# Designing a minibinder for a Mycoplasma single-stranded DNA-binding protein

Target, single-stranded DNA-binding protein from an unclassified Mycoplasma: MVNQVFLIGRLVRNPELFETANKTEVAKITLAIQKGYKNQDGIYEVDYINCTLWRGIAKSICDYCKKGDTIAVRGKLESNRYEKDGKMVYSTDVIAEKISFISSKKEEIKKEIE

Starting binder: SNPLEEFLDEALEVIRESLGTGPETIILISLPSSDLSEENREAIEEFARRVRELMEENGGRMSNVRIQINLVDDDQ

This is the structural model for those sequences.
Amino acid sequence: MVNQVFLIGRLVRNPELFETANKTEVAKITLAIQKGYKNQDGIYEVDYINCTLWRGIAKSICDYCKKGDTIAVRGKLESNRYEKDGKMVYSTDVIAEKISFISSKKEEIKKEIE
Amino acid sequence: SNPLEEFLDEALEVIRESLGTGPETIILISLPSSDLSEENREAIEEFARRVRELMEENGGRMSNVRIQINLVDDDQ
Repeated sequence: MVNQVFLIGRLVRNPELFETANKTEVAKITLAIQKGYKNQDGIYEVDYINCTLWRGIAKSICDYCKKGDTIAVRGKLESNRYEKDGKMVYSTDVIAEKISFISSKKEEIKKEIE
Repeated sequence: SNPLEEFLDEALEVIRESLGTGPETIILISLPSSDLSEENREAIEEFARRVRELMEENGGRMSNVRIQINLVDDDQ
């Protein structure tokens, strides 16, 4: 019925803030979630999870996060369908309801605590 | 308060409320172990302990919950 998704992973690029036609702020991000083991080539296998952030949380992630930062996302899966070139297209997204900033890959970790 | 601890506490509460009868809950966590503070490591260990306790209380099963936690090291 209702699903819950809890993710912690690393941002694969800098978040960017966009605005819809209705003046609603949105950000679309991708989290890298690495497996706990390396394959035979010595590379961690990675799941890339796409999340959509709306309004205040979209602005927050764009204001405070960069590529490589680790963040936590609580949200839900949402399936969408839309028409493209006369065909139905289906997609599944994680719609973020809350985010938390876990760590910064950059410089002063010691300064981030409030 | 610790953001990771708060996040994990929320996840634990959802697990408790949905255990065995609730909606599907998916928890996927990947953290670089080189970036883990002792506080964050303790939070993850406490979460894992509490999940194990819930499993024991529920006869060893939590079929509506999937949990994957990976502490990933860039250089092991």

All structures and outcomes here are computed predictions, with no measured affinities behind them.

## The helix, strands and tail

Round 1. Should we worry that the binder substitutions F7V/Q68E/N70S might harm binding? F7 rests on target F6, I8, A72, V73 and R74, Q68 grazes target K35, and N70 hydrogen-bonds to the target backbone at Q34 and G36.

Prediction: Yes, binding is expected to worsen. E68 gains a salt bridge to target K35, but V7 loses target V73 and R74, and S70 drops the Q34 bond. The shorter side chains may cost more than the bridge adds. The starting binder remains the best design so far, the base for each round until it is beaten.

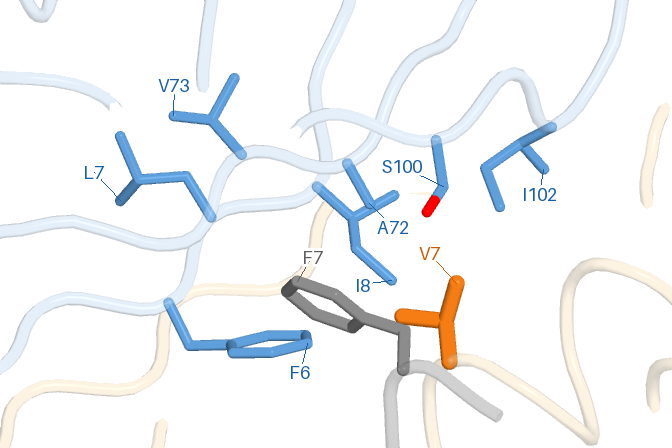
F7V beside target F6, I8 and A72, with the old side chain gray, the new one orange and target residues blue. These views use one predicted model apiece and draw its polar contacts as dashes; the text counts only contacts that most of the models share.

Round 2. Does I27M/S30D/Q68R strengthen binding? I27 lies against target F6, S30 bonds to the target backbone at I8 and Q34, and Q68 skims target K35.

Prediction: No, modelled binding gets much weaker. M27 and D30 keep their partners and R68 forms a salt bridge with target D47, but binder N70 loses its K35 contact and G36 bond. Disturbing that target loop may contribute.

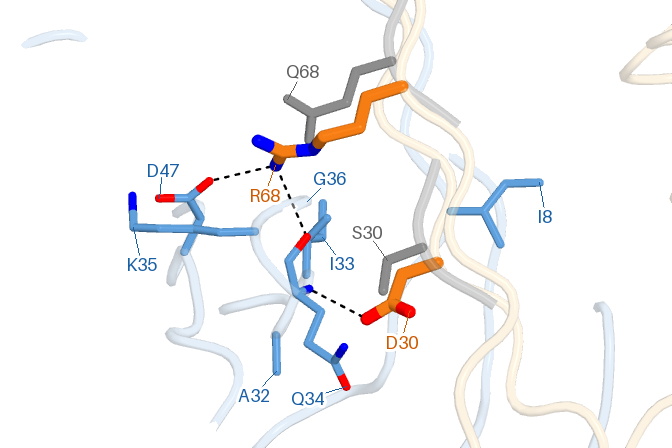
S30D and Q68R near target I8, Q34, K35 and D47.

Round 3. Can L4K/F7H/L28E out-bind the best design so far? L4 brushes target I8 and I102, F7 covers the neighboring hydrophobic patch, and L28 touches target L7 and I33.

Prediction: No, it is predicted to fall far short. No reliable bound structure emerges, plausibly because charged and polar groups pay to shed water against nonpolar surfaces.

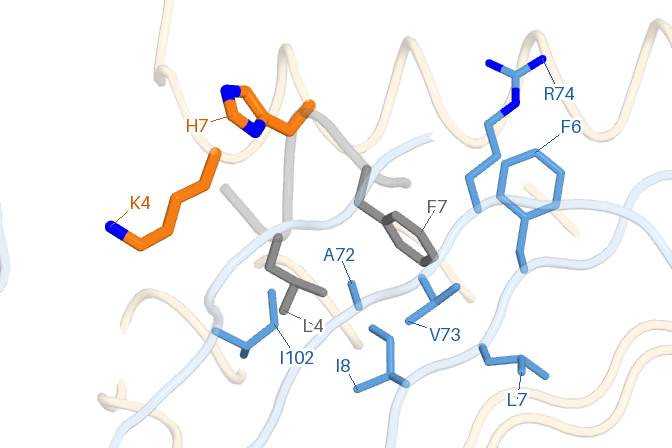
F7H and L4K, laid onto the earlier design's pose, near target F6, I8 and I102.

Round 4. Is Q76Y a risk to binding? Q76, the binder's last residue, has no lasting target contact.

Prediction: Yes, computed binding worsens. Y76 reaches target R10 and Q34, and binder D35 gains a salt bridge to R10. These gains do not explain the decline.

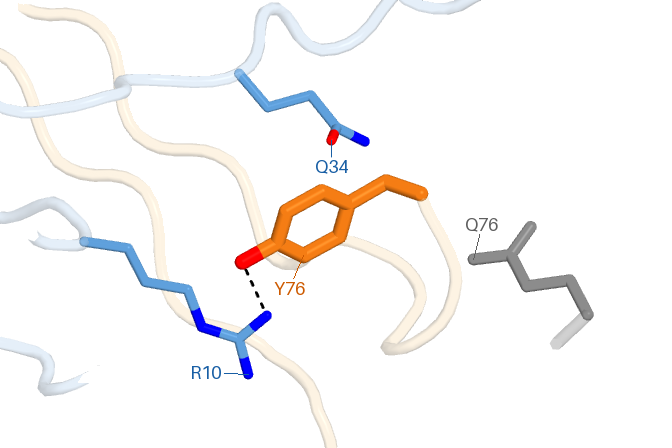
Q76Y near target R10 and Q34, with the old binder laid onto the new pose.

Round 5. Does L28P tighten binding? L28 pairs its backbone with target F6 and I8, joining the two proteins' strands.

Prediction: No, predicted binding is far weaker, with no dependable pose. Proline lacks a backbone NH and restricts the chain's shape, so it probably breaks the pairing.

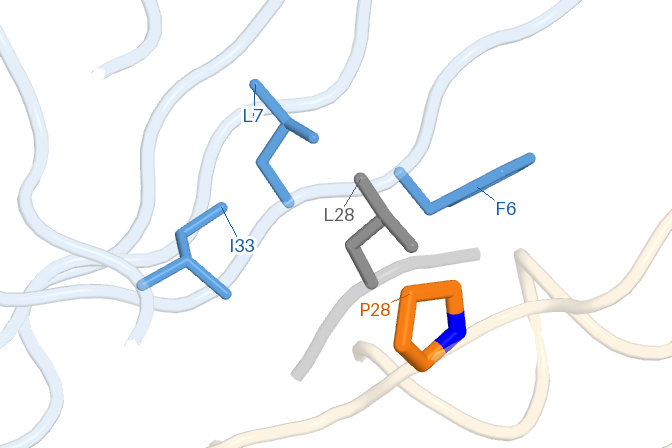
L28P, laid onto the earlier design's pose, beside target F6, L7 and I33.

Round 6. Can D73F beat the best design so far? D73 sits in the binder's tail without a steady target partner.

Prediction: No, it falls short in the model. F73 only brushes target Y44, perhaps leaving a greasy ring mostly exposed.

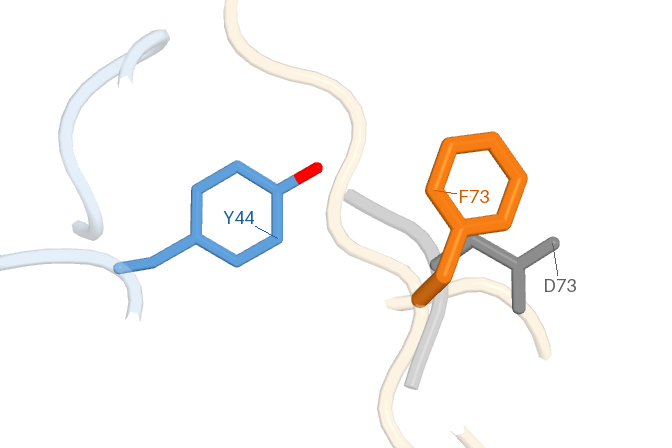
D73F beside target Y44.

## The paired strand and its surroundings

Round 7. Should S30P concern us? S30 pairs with the backbone of target I8, touches I33 and hydrogen-bonds to Q34.

Prediction: Yes, binding is expected to suffer badly, and the binder cannot be placed with confidence. As at position 28, proline likely interrupts strand pairing.

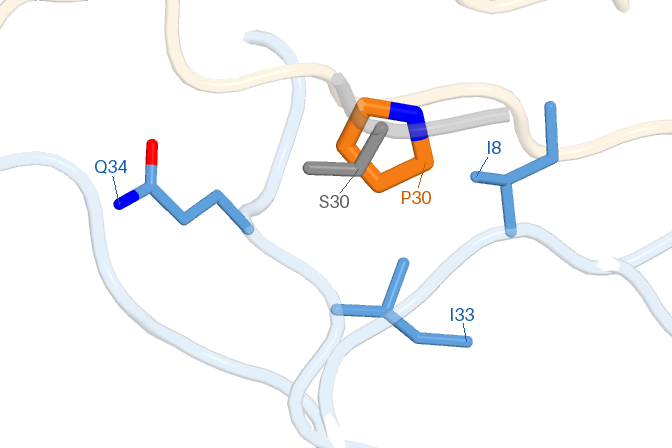
S30P near target I8, I33 and Q34.

Round 8. Does L4V/E24Q/I29R improve binding? L4 lightly touches target I8 and I102, E24 shares a backbone hydrogen bond with target Q4, and I29 leans on target I8.

Prediction: No, computed binding weakens greatly, leaving no trustworthy complex. Arginine's charge against nonpolar target I8 is a likely cause, though it is not tested alone.

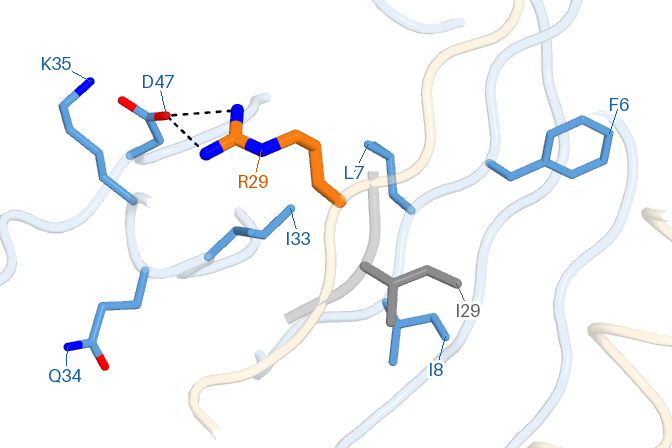
I29R near target F6, L7 and I8.

Round 9. Can E24D/I26S/L31E out-bind the best design so far? E24 and I26 pair with the target backbone at Q4, I26 also at F6, and L31 grazes target I8, T70 and I102.

Prediction: No, it is predicted to trail far behind, without a settled pose. Serine favors strands less than isoleucine does, and E31 puts charge near nonpolar residues; either could matter.

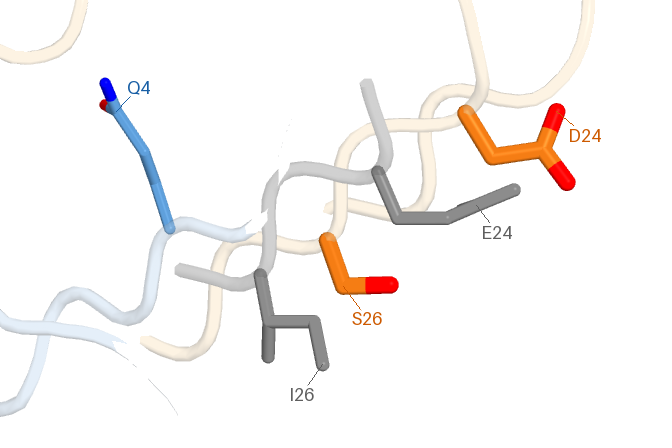
I26S and E24D near target Q4.

Round 10. Should we worry about F7V alone? The F7 ring reaches from the binder's first helix to target F6, I8, A72, V73 and R74.

Prediction: Yes, modelled binding worsens. V7 keeps only target A72, despite new contacts elsewhere with target T70 and R10. Valine appears too small to cover this patch.

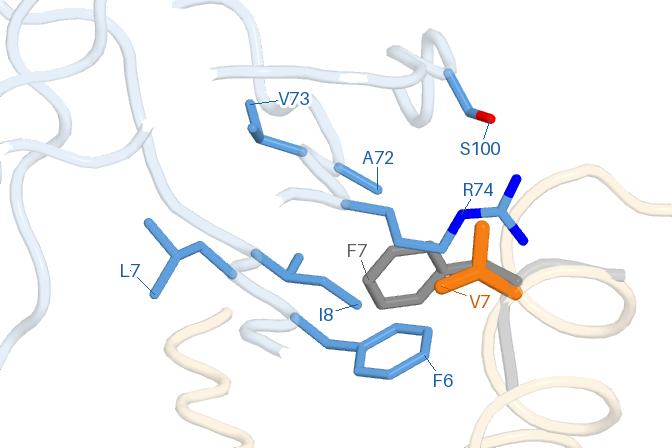
F7V among target F6, I8, A72, V73 and R74.

Round 11. Does T25K strengthen binding? T25 begins the binder's first strand and rests on target F6.

Prediction: No, binding is expected to be much weaker. K25 leaves target F6 and merely skims V2 and Q4, while binder E24 loses its backbone bond to Q4. Replacing strand-favoring threonine may fray this end of the pairing.

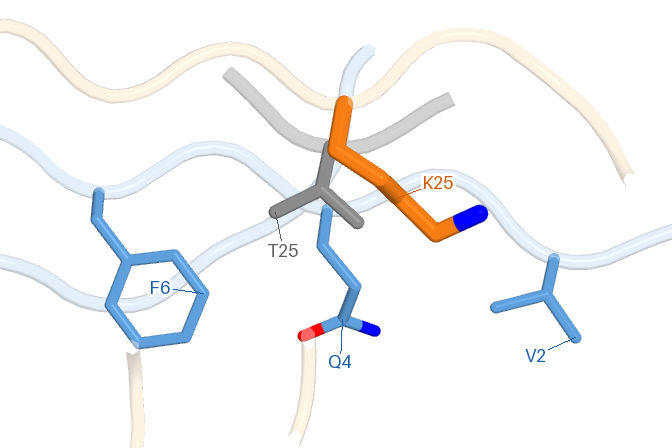
T25K near target V2, Q4 and F6.

Round 12. Can L4I/E24I/I27M surpass the best design so far? L4 just reaches target I8 and I102, E24 bonds to the backbone of target Q4, and I27 contacts target F6.

Prediction: No, computed binding falls far short. I4 sits more snugly, while I24 and M27 keep their partners, so the contacts offer no explanation. I27M also appears in round 2, making it a suspect, although neither round isolates it.

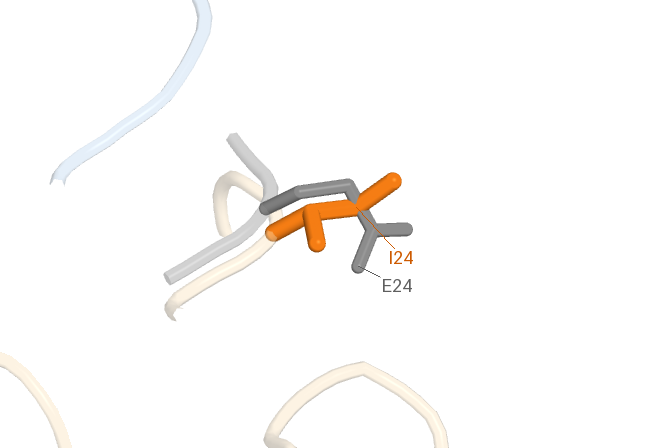
E24I, with no target residue close enough to be drawn.

## The second strand and the hydrophobic face

Round 13. Might V72L damage binding? V72, on the binder's second strand, touches target Q34.

Prediction: Yes, predicted binding declines. L72 keeps target Q34 and adds Y44, which leaves the loss unexplained.

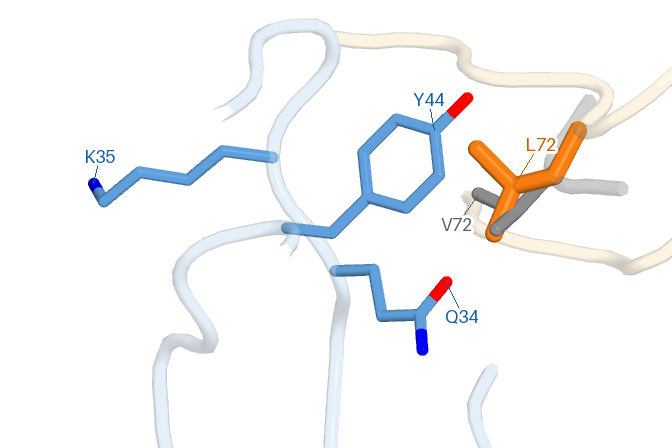
V72L near target Q34, K35 and Y44.

Round 14. Does F7L/I29T/D73N make binding stronger? F7 covers the patch around target F6 and A72, I29 meets target I8, and D73 has no steady partner.

Prediction: No, modelled binding is far weaker, and no convincing pose is found. Shrinking two side chains that cover target I8, one becoming polar, probably erodes the hydrophobic core.

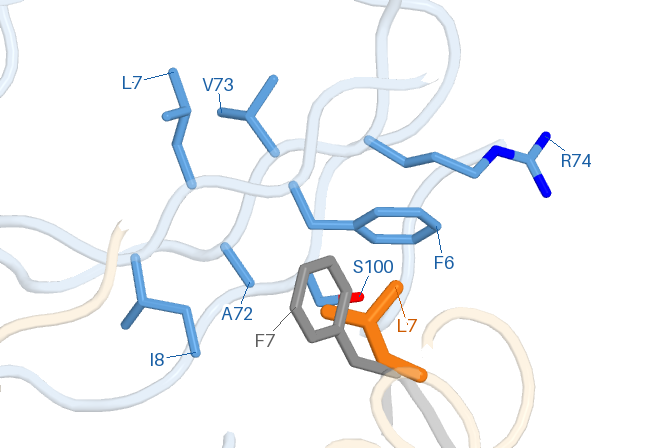
F7L among target F6, I8, A72 and R74.

Round 15. Can V14F/I29L/Q68R out-bind the best design so far? Helix residue V14 contacts target Q4 and F6, I29 contacts target I8, and Q68 grazes target K35.

Prediction: No, it is expected to fall short. F14 and L29 retain the same partners, while R68 pairs with target D47 but approaches positive K35. Repulsion there, or extra bulk at position 14, may be responsible.

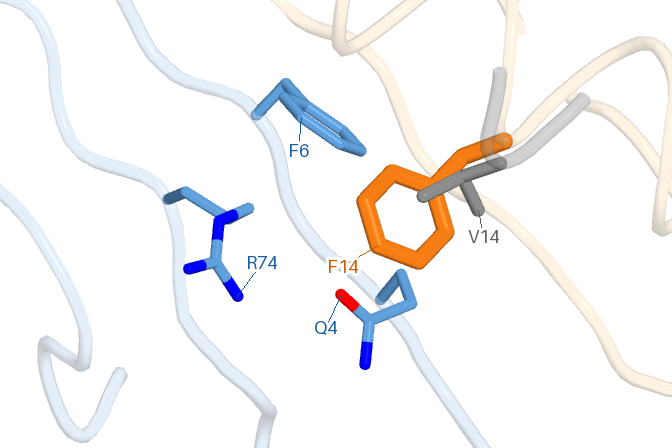
V14F near target Q4, F6 and R74.

Round 16. Should we worry that V14A might harm binding? V14 sits against target Q4 and F6.

Prediction: No, binding is predicted to improve, and V14A is carried forward. A14 keeps target F6 but releases Q4, and binder D74 gains a salt bridge to target R10. Alanine favors helices, and its small size may let this one settle more comfortably.

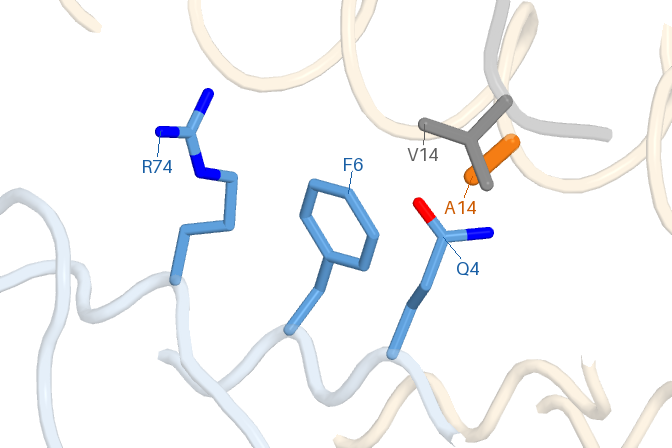
V14A near target Q4, F6 and R74.

Round 17. Does adding I27K strengthen binding? I27, in the paired strand, lies against target F6.

Prediction: No, computed binding is much weaker, with no reliable placement. Lysine probably brings an unpartnered charge into the hydrophobic contact. The V14A binder remains the best design so far.

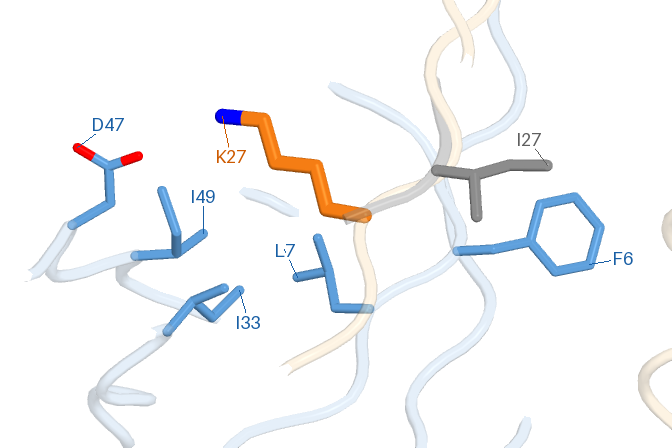
I27K, laid onto the earlier design's pose, near target F6, L7 and I33.

Round 18. Can P32F/Q68E/N70H out-bind the best design so far? P32 brushes target R10 and T70, Q68 skims target I33, Q34 and K35, and N70 bonds to the target backbone at Q34 and G36.

Prediction: Yes, in the model it can, and all three substitutions are kept. F32 rests on target R10 and Q34, E68 forms a salt bridge with K35, and H70 keeps the G36 bond. The added packing and charge pairing may outweigh the lost Q34 bond, binder L28's lost contact with target I33, and E68's closeness to negative target D47. No substitution can be credited alone.

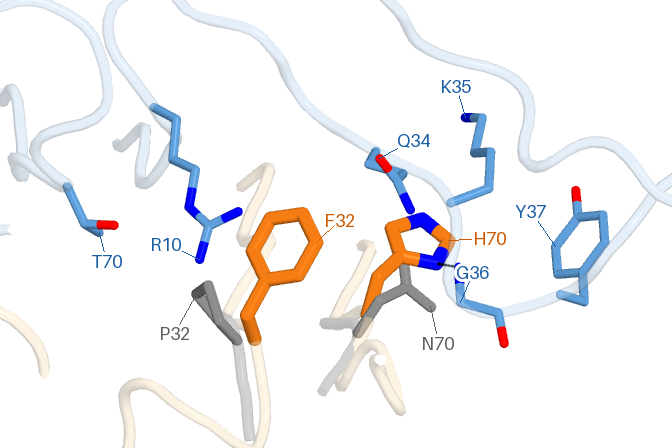
N70H and P32F near target R10, Q34, K35 and G36.

## What the target wants from a binder

The best design overall carries V14A/P32F/Q68E/N70H. Its interface is confidently modelled, and it is predicted to bind far better than the start.

Final binder: SNPLEEFLDEALEAIRESLGTGPETIILISLFSSDLSEENREAIEEFARRVRELMEENGGRMSNVRIEIHLVDDDQ

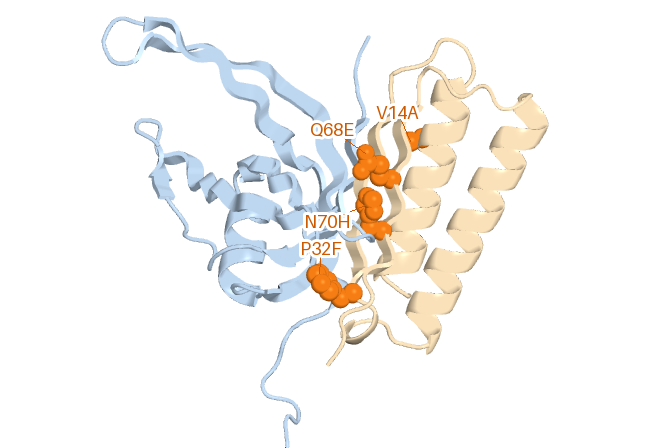
The final complex, with the target pale blue, the binder pale orange and side chains that differ from the start as orange spheres.

The predictions favor a binder whose backbone at positions 24, 26, 28 and 30 pairs with target Q4, F6 and I8. Around that pairing, they favor branched, uncharged side chains: T25 and I27 on target F6, L28 on target L7, and I29 on target I8. The helix does best with a large aromatic at 7 and a small alanine at 14, while its E10 forms salt bridges with target R74 and K98.

At the rim, the favored combination is an aromatic at 32 beside target R10, an acid at 68 facing target K35, and histidine at 70 against target G36. The predictions argue against proline in the paired strand, lysine at 25 or 27, a smaller residue at 7, and extra bulk at 72, 73 or 76, even where it adds contacts.